Antibody Fv substitutions against a DUF4258 protein

The target was the DUF4258 domain-containing protein of Haploplasma axanthum: MTLDECIGNIKEYDLIYILRDKNEMVWRKYALLDDDRDEIIRGLSHGDYCYGPELNYDSNKGEVWIFKKYISKYNYEFYIKITMKDDKRKCIVISLH

The starting Fv, numbered sequentially along each chain, was: VH: EVQLQQSGPVLVKPGASVKISCKASGYTFTDYYMHWVRQSNGKSLEWIGRIYPKYGGTSYKHNFKDKASLTVDKSSSTAYMELHSLTSEDSAVYYCARLPKLYWGQGTTLTVSS VL: QAVVTQESALTTSPGETVTLTCRSSTGPLDDDDVVNWVQEKPDHLFTGLIAGTTNRVPGVPARFSGSLIGDKAALTITGAQTEDEAIYFCALLSKSSIVFGGGTKLTVL

Predicted starting complex, target first:
Amino acid sequence: MTLDECIGNIKEYDLIYILRDKNEMVWRKYALLDDDRDEIIRGLSHGDYCYGPELNYDSNKGEVWIFKKYISKYNYEFYIKITMKDDKRKCIVISLH
Amino acid sequence: EVQLQQSGPVLVKPGASVKISCKASGYTFTDYYMHWVRQSNGKSLEWIGRIYPKYGGTSYKHNFKDKASLTVDKSSSTAYMELHSLTSEDSAVYYCARLPKLYWGQGTTLTVSS
Amino acid sequence: QAVVTQESALTTSPGETVTLTCRSSTGPLDDDDVVNWVQEKPDHLFTGLIAGTTNRVPGVPARFSGSLIGDKAALTITGAQTEDEAIYFCALLSKSSIVFGGGTKLTVL
């Protein structure tokens, strides 16, 4: 999967969010509702790209893509880690914090 | 098999501009960001900027915004860095590098001497 | 702006295990950070060793490993060899940019 394909899939695939303490703390802090999180993820662009594809630190989670996106509304830079399940057309959001 | 072949060493006078090339092979040039880095004083490494070859989108470190201009030629799989208004402080070895895996070019030595 | 700190120099012997560390001024490094390790040999020859904090670059000898130890990223050479005498940089990936440590000169005697 190329970066272009990754960005395209981020806009098309179902977004599945992992419930983690790091994620939920930030979601509560900035009052991120479902639509707010979707807007952040769907709005990712090439300029937000940081690294990937690369095996996750935990190799059981497959290859990951890392983005960082500053959003002026929140005055905050979000760390975003995703993996693709192409066969299910799902974008798994491992990290949004 | 990823290979990044850079242009040869350059000796120029202060105030000049120079254009350094980086020819990529062993992968699809347009699919990956190309980064530029310099090594000054034989040790310290400094990130300059990056370019996405497919669309030409660039990002620069703040102190290089007016010093460096990144471009590509997609048909020859070649990235370019132009350096402007050179001073002796710009004398360094300049590298292109590709992510992920941080594959490196062989370096281009720039000497700015009065 | 982040400052990435490494040991300036370490000495080891052939066959010994040595660990180089990498620390960030912005806080503890963890599994959400991306650290690459790069080897510089004479004459300005740079080779990527570790990508994504733990993954060996293809062709890199198995004696090189990357990990997190406490709040730091680490490069471990298990059974150091004389040809491992080099300068080692950690590279912390930050959004579009790369922040390099100052490099560790490893001497193998």

All structures and effects described here were computed predictions, not measurements.

1. The first step put valine in place of light Leu93, which lay against target Tyr51, and methionine in place of light Ser94, which grazed target Cys50 and Lys68. Carrying both, the binder was predicted to bind about as well as the starting design, which remained the reference. The new residues made similar contacts, suggesting tolerance here, although heavy Lys101 lost its backbone hydrogen bond to target Tyr51.

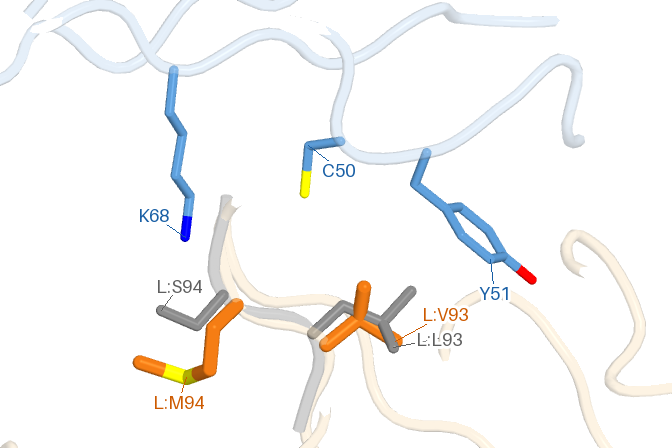
Light Val93 and Met94 with target Cys50, Tyr51 and Lys68; old side chains are gray, new ones orange and target residues blue. Dashes in these pictures mark polar contacts in a single prediction; the text follows the consensus of the predictions, so the two can differ.

2. Tryptophan went in place of heavy Tyr33, which touched target Leu3 and Tyr49 and hydrogen-bonded to the His46 backbone, and methionine in place of heavy Gly57, which had no stable contact. The target was predicted to find this a tighter partner, and it became the reference. Both new side chains rested against target His46, and the tryptophan retained Tyr49. Covering the histidine probably outweighed the lost contacts.

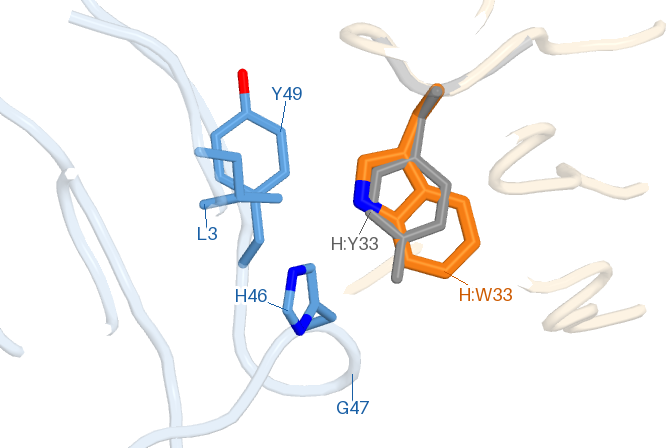
Tryptophan in place of heavy Tyr33, with target Leu3, His46, Gly47 and Tyr49.

3. Glycine was tried in place of heavy Pro100, which met target Tyr51 and Gly52, with isoleucine in place of light Leu93, another neighbour of Tyr51. Predicted affinity fell sharply, and the reference stood. Neither replacement held target Tyr51 closely, heavy Leu99 lost it too, and heavy Lys101 lost its bonds to target Tyr51 and Glu54. Proline may have been shaping the whole CDR-H3 loop.

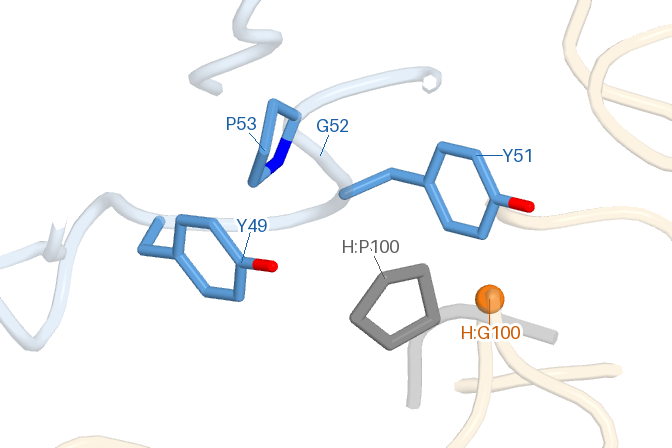
Glycine in place of heavy Pro100, with target Tyr51 and Gly52.

4. This step put phenylalanine in place of heavy Leu99, which contacted target Tyr51, and leucine in place of light framework Ala51, which skimmed target Tyr51 and Glu54. With these, the modelled association deteriorated greatly, and both were dropped. The new leucine reached target Tyr51, but the phenylalanine made no lasting contact and heavy Lys101 lost its backbone hydrogen bond. The added bulk probably crowded the site.

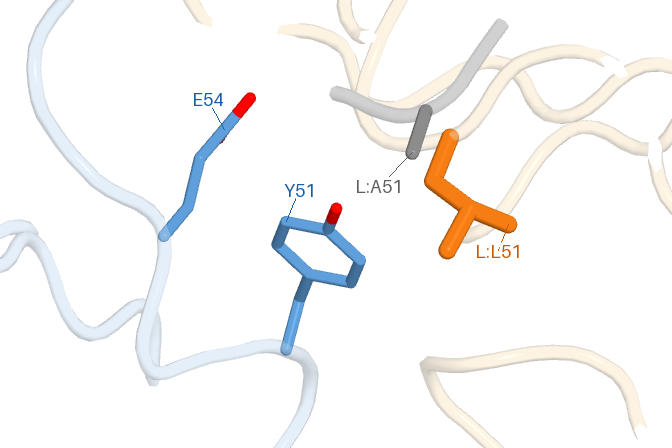
Leucine in place of light Ala51, with target Tyr51 and Glu54.

5. Methionine went in place of heavy Tyr52, which leaned on target Leu3 and His46, and phenylalanine in place of light Leu93, beside target Tyr51. Carrying these, the binder was predicted to be weaker than the reference, which stayed. The phenylalanine kept target Tyr51 and gained a backbone hydrogen bond to Lys68, while the methionine found no steady partner. Losing the aromatic contact in CDR-H2 was a plausible cost.

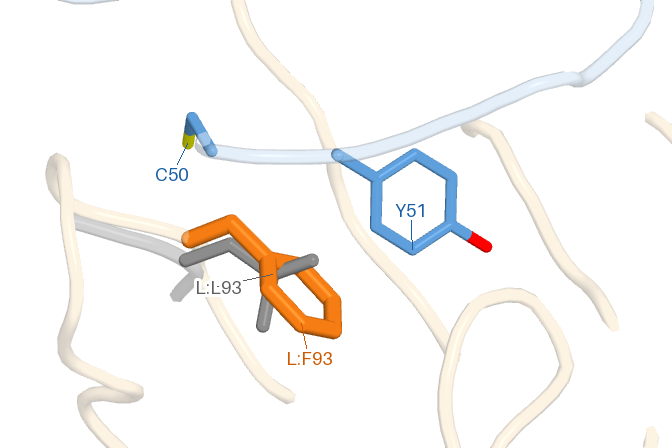
Phenylalanine in place of light Leu93, with target Cys50 and Tyr51.

6. Leucine went in place of heavy Pro100, against target Tyr51 and Gly52, and tyrosine in place of light Asp31, which salt-bridged target Lys22 and contacted Tyr57 and Lys81. The target was predicted to find this a much looser partner, and it was discarded. The leucine lost contact, the tyrosine only brushed target Tyr79 and Lys81, and CDR-H3 again slipped from target Tyr51, consistent with a structural role for proline.

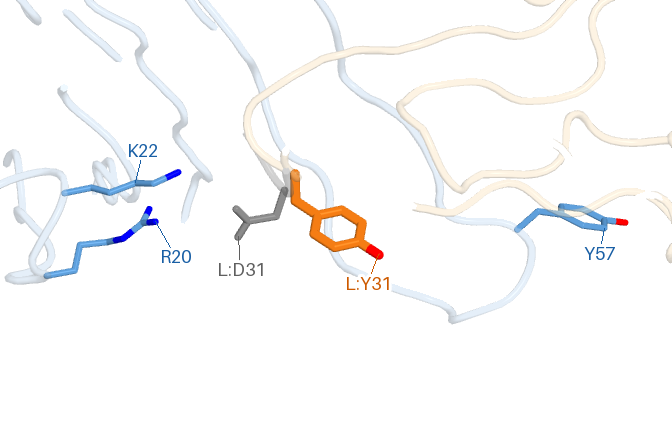
Tyrosine in place of light Asp31, with target Arg20, Lys22 and Tyr57.

7. Tyrosine returned in place of heavy Trp33, which covered target His46 and Tyr49, alongside arginine in place of light Lys95, which salt-bridged target Asp48 and touched Lys68. Predicted affinity went down, and neither was kept. The tyrosine resumed its original contacts, while the arginine kept target Lys68 but lost the salt bridge despite its positive charge. Either substitution could have been responsible.

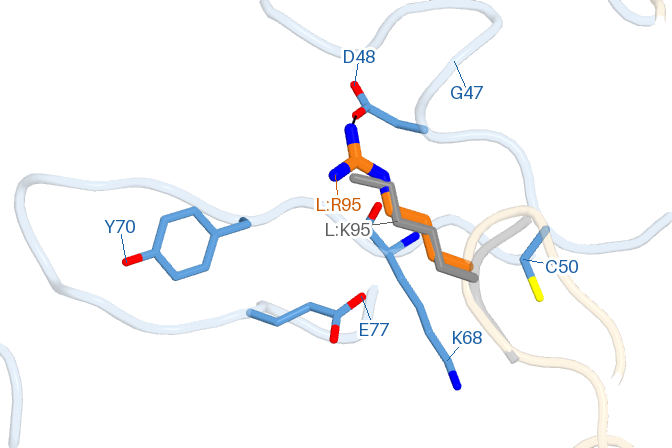
Arginine in place of light Lys95, with target Asp48 and Lys68.

8. Tryptophan went in place of light Asp31, which contacted target Lys22, Tyr57 and Lys81, and leucine in place of light Asp32, which salt-bridged target Arg20, Lys22 and Lys81 and hydrogen-bonded to Tyr79, Ser95 and His97. With these, the computed association worsened greatly, and the reference stood. The tryptophan bonded to target Asp58 and the leucine lay against target Lys22, Tyr79 and His97, but both positions lost their salt bridges. This basic patch probably needed negative charge.

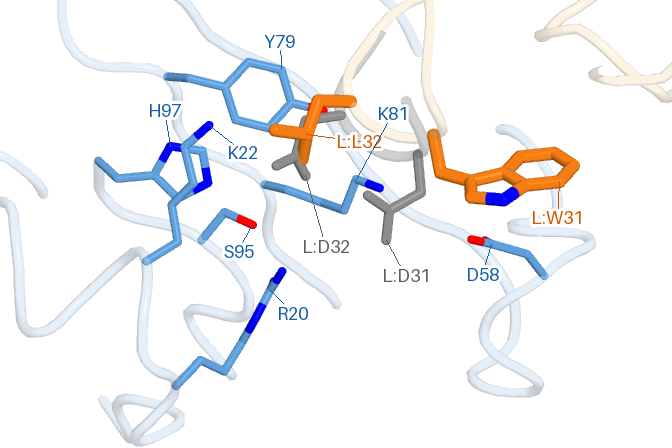
Light Trp31 and Leu32 replacing aspartates, with target Arg20, Lys22, Asp58 and Lys81.

9. In CDR-L2, aspartate went in place of light Gly52, which grazed target Tyr51 and Glu54, and glutamine in place of light Asn55, which touched target Glu54 and hydrogen-bonded to the Leu55 backbone. Carrying both, the binder was predicted to be far weaker and was set aside. The aspartate sat close to target Glu54, probably repelling it, and heavy Lys101 lost its salt bridge there. The longer glutamine also missed the backbone bond.

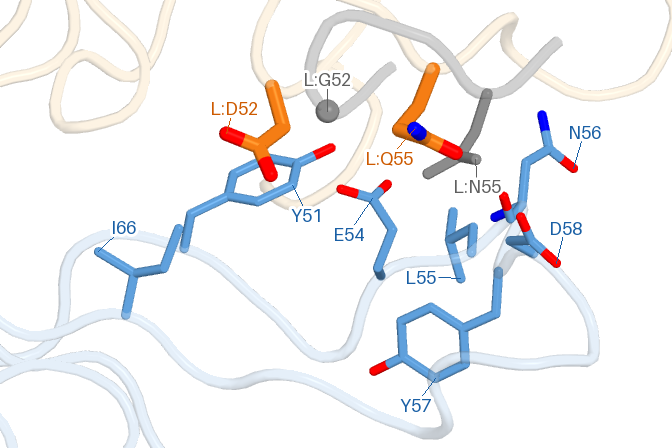
Substituted light Asp52 and Gln55, with target Tyr51, Glu54 and Leu55.

10. Threonine was tried in place of heavy Asp31, which touched target Thr2, with glutamine in place of light Gly52, near target Tyr51 and Glu54. The target was expected to find this a looser partner, leaving the reference unchanged. The threonine kept its contact and the glutamine reached both neighbours, but heavy Tyr55 lost target Asp4 and heavy Lys101 fitted less closely against target Glu54. Those indirect losses may have mattered.

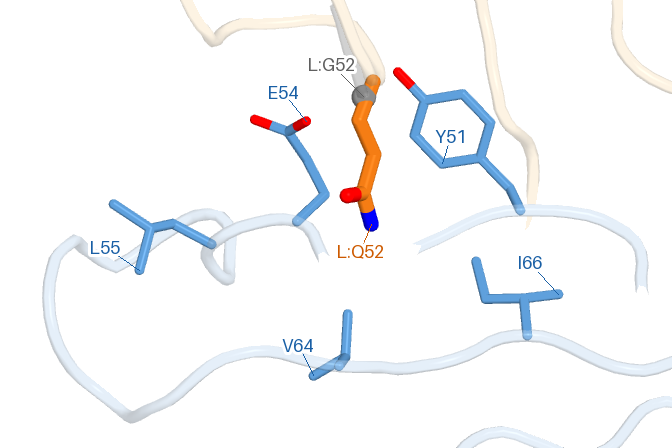
Glutamine in place of light Gly52, with target Tyr51, Glu54 and Ile66.

11. Leucine went in place of light Gly52, at the edge of target Tyr51 and Glu54, and arginine in place of light Thr54, against target Tyr57. Predicted affinity went up, making this the reference. The leucine engaged both neighbours, the arginine kept target Tyr57, and light Val34 gained target Ile66, though light Asp31 and Asp32 each lost a salt bridge. Nonpolar bulk may have suited light position 52 better than aspartate or glutamine, but no variant isolated it.

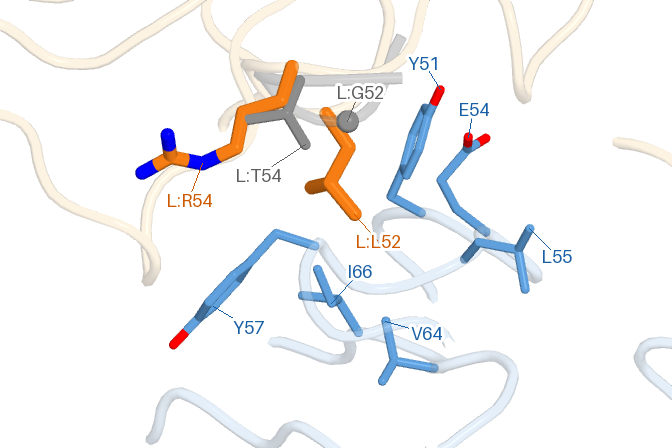
Substituted light Leu52 and Arg54, with target Tyr51, Glu54, Tyr57 and Ile66.

12. Isoleucine went in place of heavy Arg50, which hydrogen-bonded to the backbone of target Gly47 and Tyr49, and asparagine in place of light Asp31, whose backbone bonded to target Lys81. With these, the modelled association deteriorated, and the pair was dropped. The isoleucine made no stable contact, the asparagine only skimmed target Tyr79 and Lys81, and light Lys95 lost its salt bridge. Removing arginine's hydrogen-bond donors probably hurt.

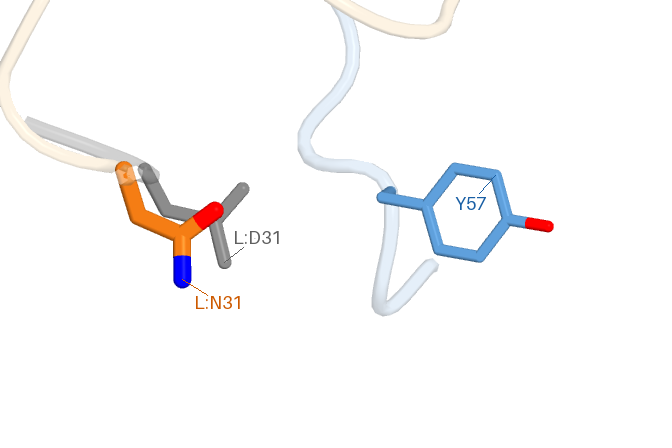
Asparagine in place of light Asp31, with target Tyr57.

13. Asparagine was again put in place of light Asp31, backbone-bonded to target Lys81, now with histidine in place of light Asn36, which scarcely reached target Tyr51. Carrying these, the binder was predicted to be stronger and became the reference. The asparagine settled against target Tyr57, while the histidine pressed against target Tyr51 and hydrogen-bonded to it. That polar ring plausibly helped, although it was never tested alone.

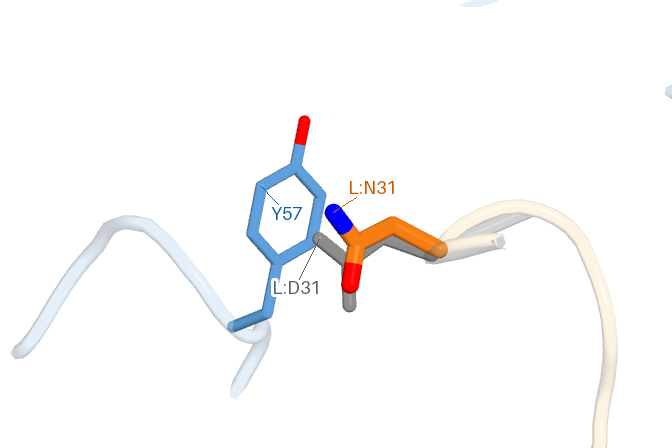
Asparagine in place of light Asp31, with target Tyr57.

14. Leucine went in place of heavy Tyr55, which hydrogen-bonded to target Asp4 and touched His46, and isoleucine in place of light Val34, against target Tyr51 and Ile66. The target was predicted to find this an essentially unchanged partner, and the reference stayed. The isoleucine kept both contacts, and the leucine only target His46. A new hydrogen bond from heavy Tyr52 to target Asp4 perhaps compensated.

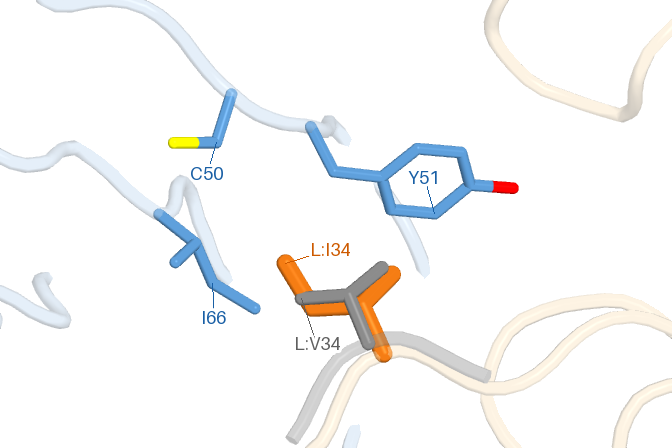
Isoleucine in place of light Val34, with target Cys50, Tyr51 and Ile66.

15. Alanine was tried in place of heavy Pro100, against target Tyr51 and Gly52, with tryptophan in place of light Asn31, against target Tyr57. Predicted affinity dropped steeply, and neither was retained. Both new residues made only glancing contact, and heavy Leu99 and Lys101 again lost their hold on target Tyr51. All three proline replacements shared this pattern, suggesting that the ring's rigidity mattered more than size.

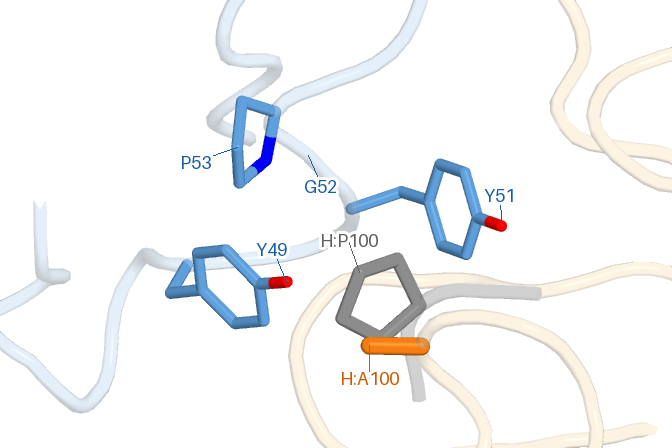
Alanine in place of heavy Pro100, with target Tyr51 and Gly52.

16. Methionine went in place of light Arg54, which lay along target Tyr57, and tryptophan in place of light Ser94, which brushed target Cys50 and Lys68. With these, the computed association weakened, and the reference stood. The methionine kept target Tyr57 and the tryptophan hardly reached target Lys68, so the contacts did not explain the decline.

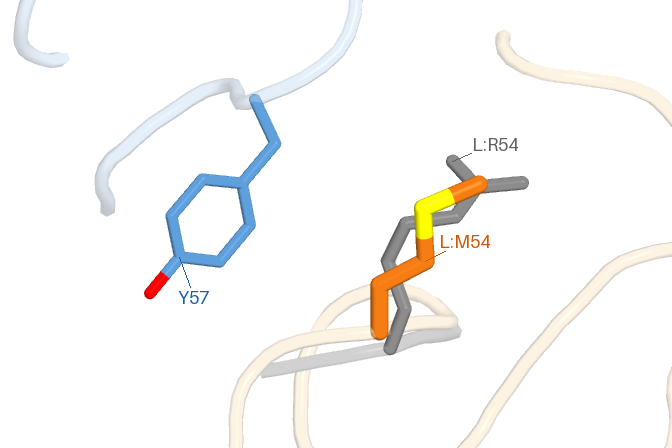
Methionine in place of light Arg54, with target Tyr57.

17. Serine went in place of light Asp32, which bonded to target Lys22, Tyr79 and His97, and leucine in place of light Asn55, which touched target Glu54 and bonded to the Leu55 backbone. Carrying both, the binder was predicted to be much weaker and was discarded. The serine still touched target Tyr79 and the leucine target Glu54, but the salt bridge and hydrogen bonds vanished, as did the bond from light His36 to target Tyr51. Contact alone apparently could not replace them.

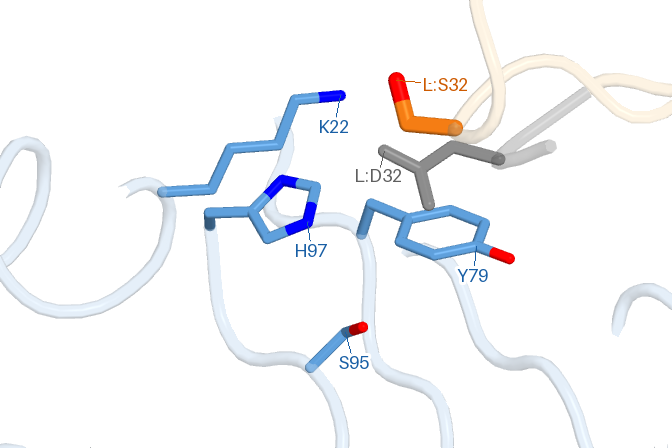
Serine in place of light Asp32, with target Lys22, Tyr79, Ser95 and His97.

The best design came from step 13 and carried heavy Trp33 and Met57 with light Asn31, His36, Leu52 and Arg54. Its interface was confidently modelled, and it was predicted to bind far better than the start.

Its sequence was: VH: EVQLQQSGPVLVKPGASVKISCKASGYTFTDYWMHWVRQSNGKSLEWIGRIYPKYGMTSYKHNFKDKASLTVDKSSSTAYMELHSLTSEDSAVYYCARLPKLYWGQGTTLTVSS VL: QAVVTQESALTTSPGETVTLTCRSSTGPLDNDDVVHWVQEKPDHLFTGLIALTRNRVPGVPARFSGSLIGDKAALTITGAQTEDEAIYFCALLSKSSIVFGGGTKLTVL

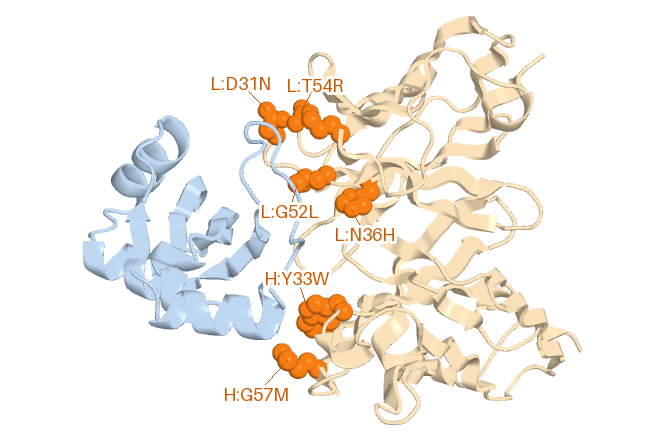
The final complex, with the target pale blue, the binder pale orange and substituted side chains as orange spheres.

Overall, the predictions favored enclosing target Tyr51 with rigid heavy Pro100, aliphatic side chains at heavy 99 and light 34 and 93, and hydrogen-bonding light His36. Nearby, they favored nonpolar light Leu52 together with light Arg54 against target Tyr57. Around target His46, they preferred broad side chains: heavy Trp33, Tyr52 and Met57.

The favored polar contacts matched charges: light Asp30 and Asp32 to target Lys22, and heavy Lys54, heavy Lys101 and light Lys95 to target Asp4, Glu54 and Asp48 respectively. Heavy Arg50 and light Asn55 supplied hydrogen bonds to the target's backbone.

The predictions disfavored replacing heavy Pro100, neutralizing light Asp32, adding an acid beside target Glu54, enlarging heavy 99 and light 51 together, and removing those backbone partners. Since every step paired two substitutions, these single-position preferences remained inferences.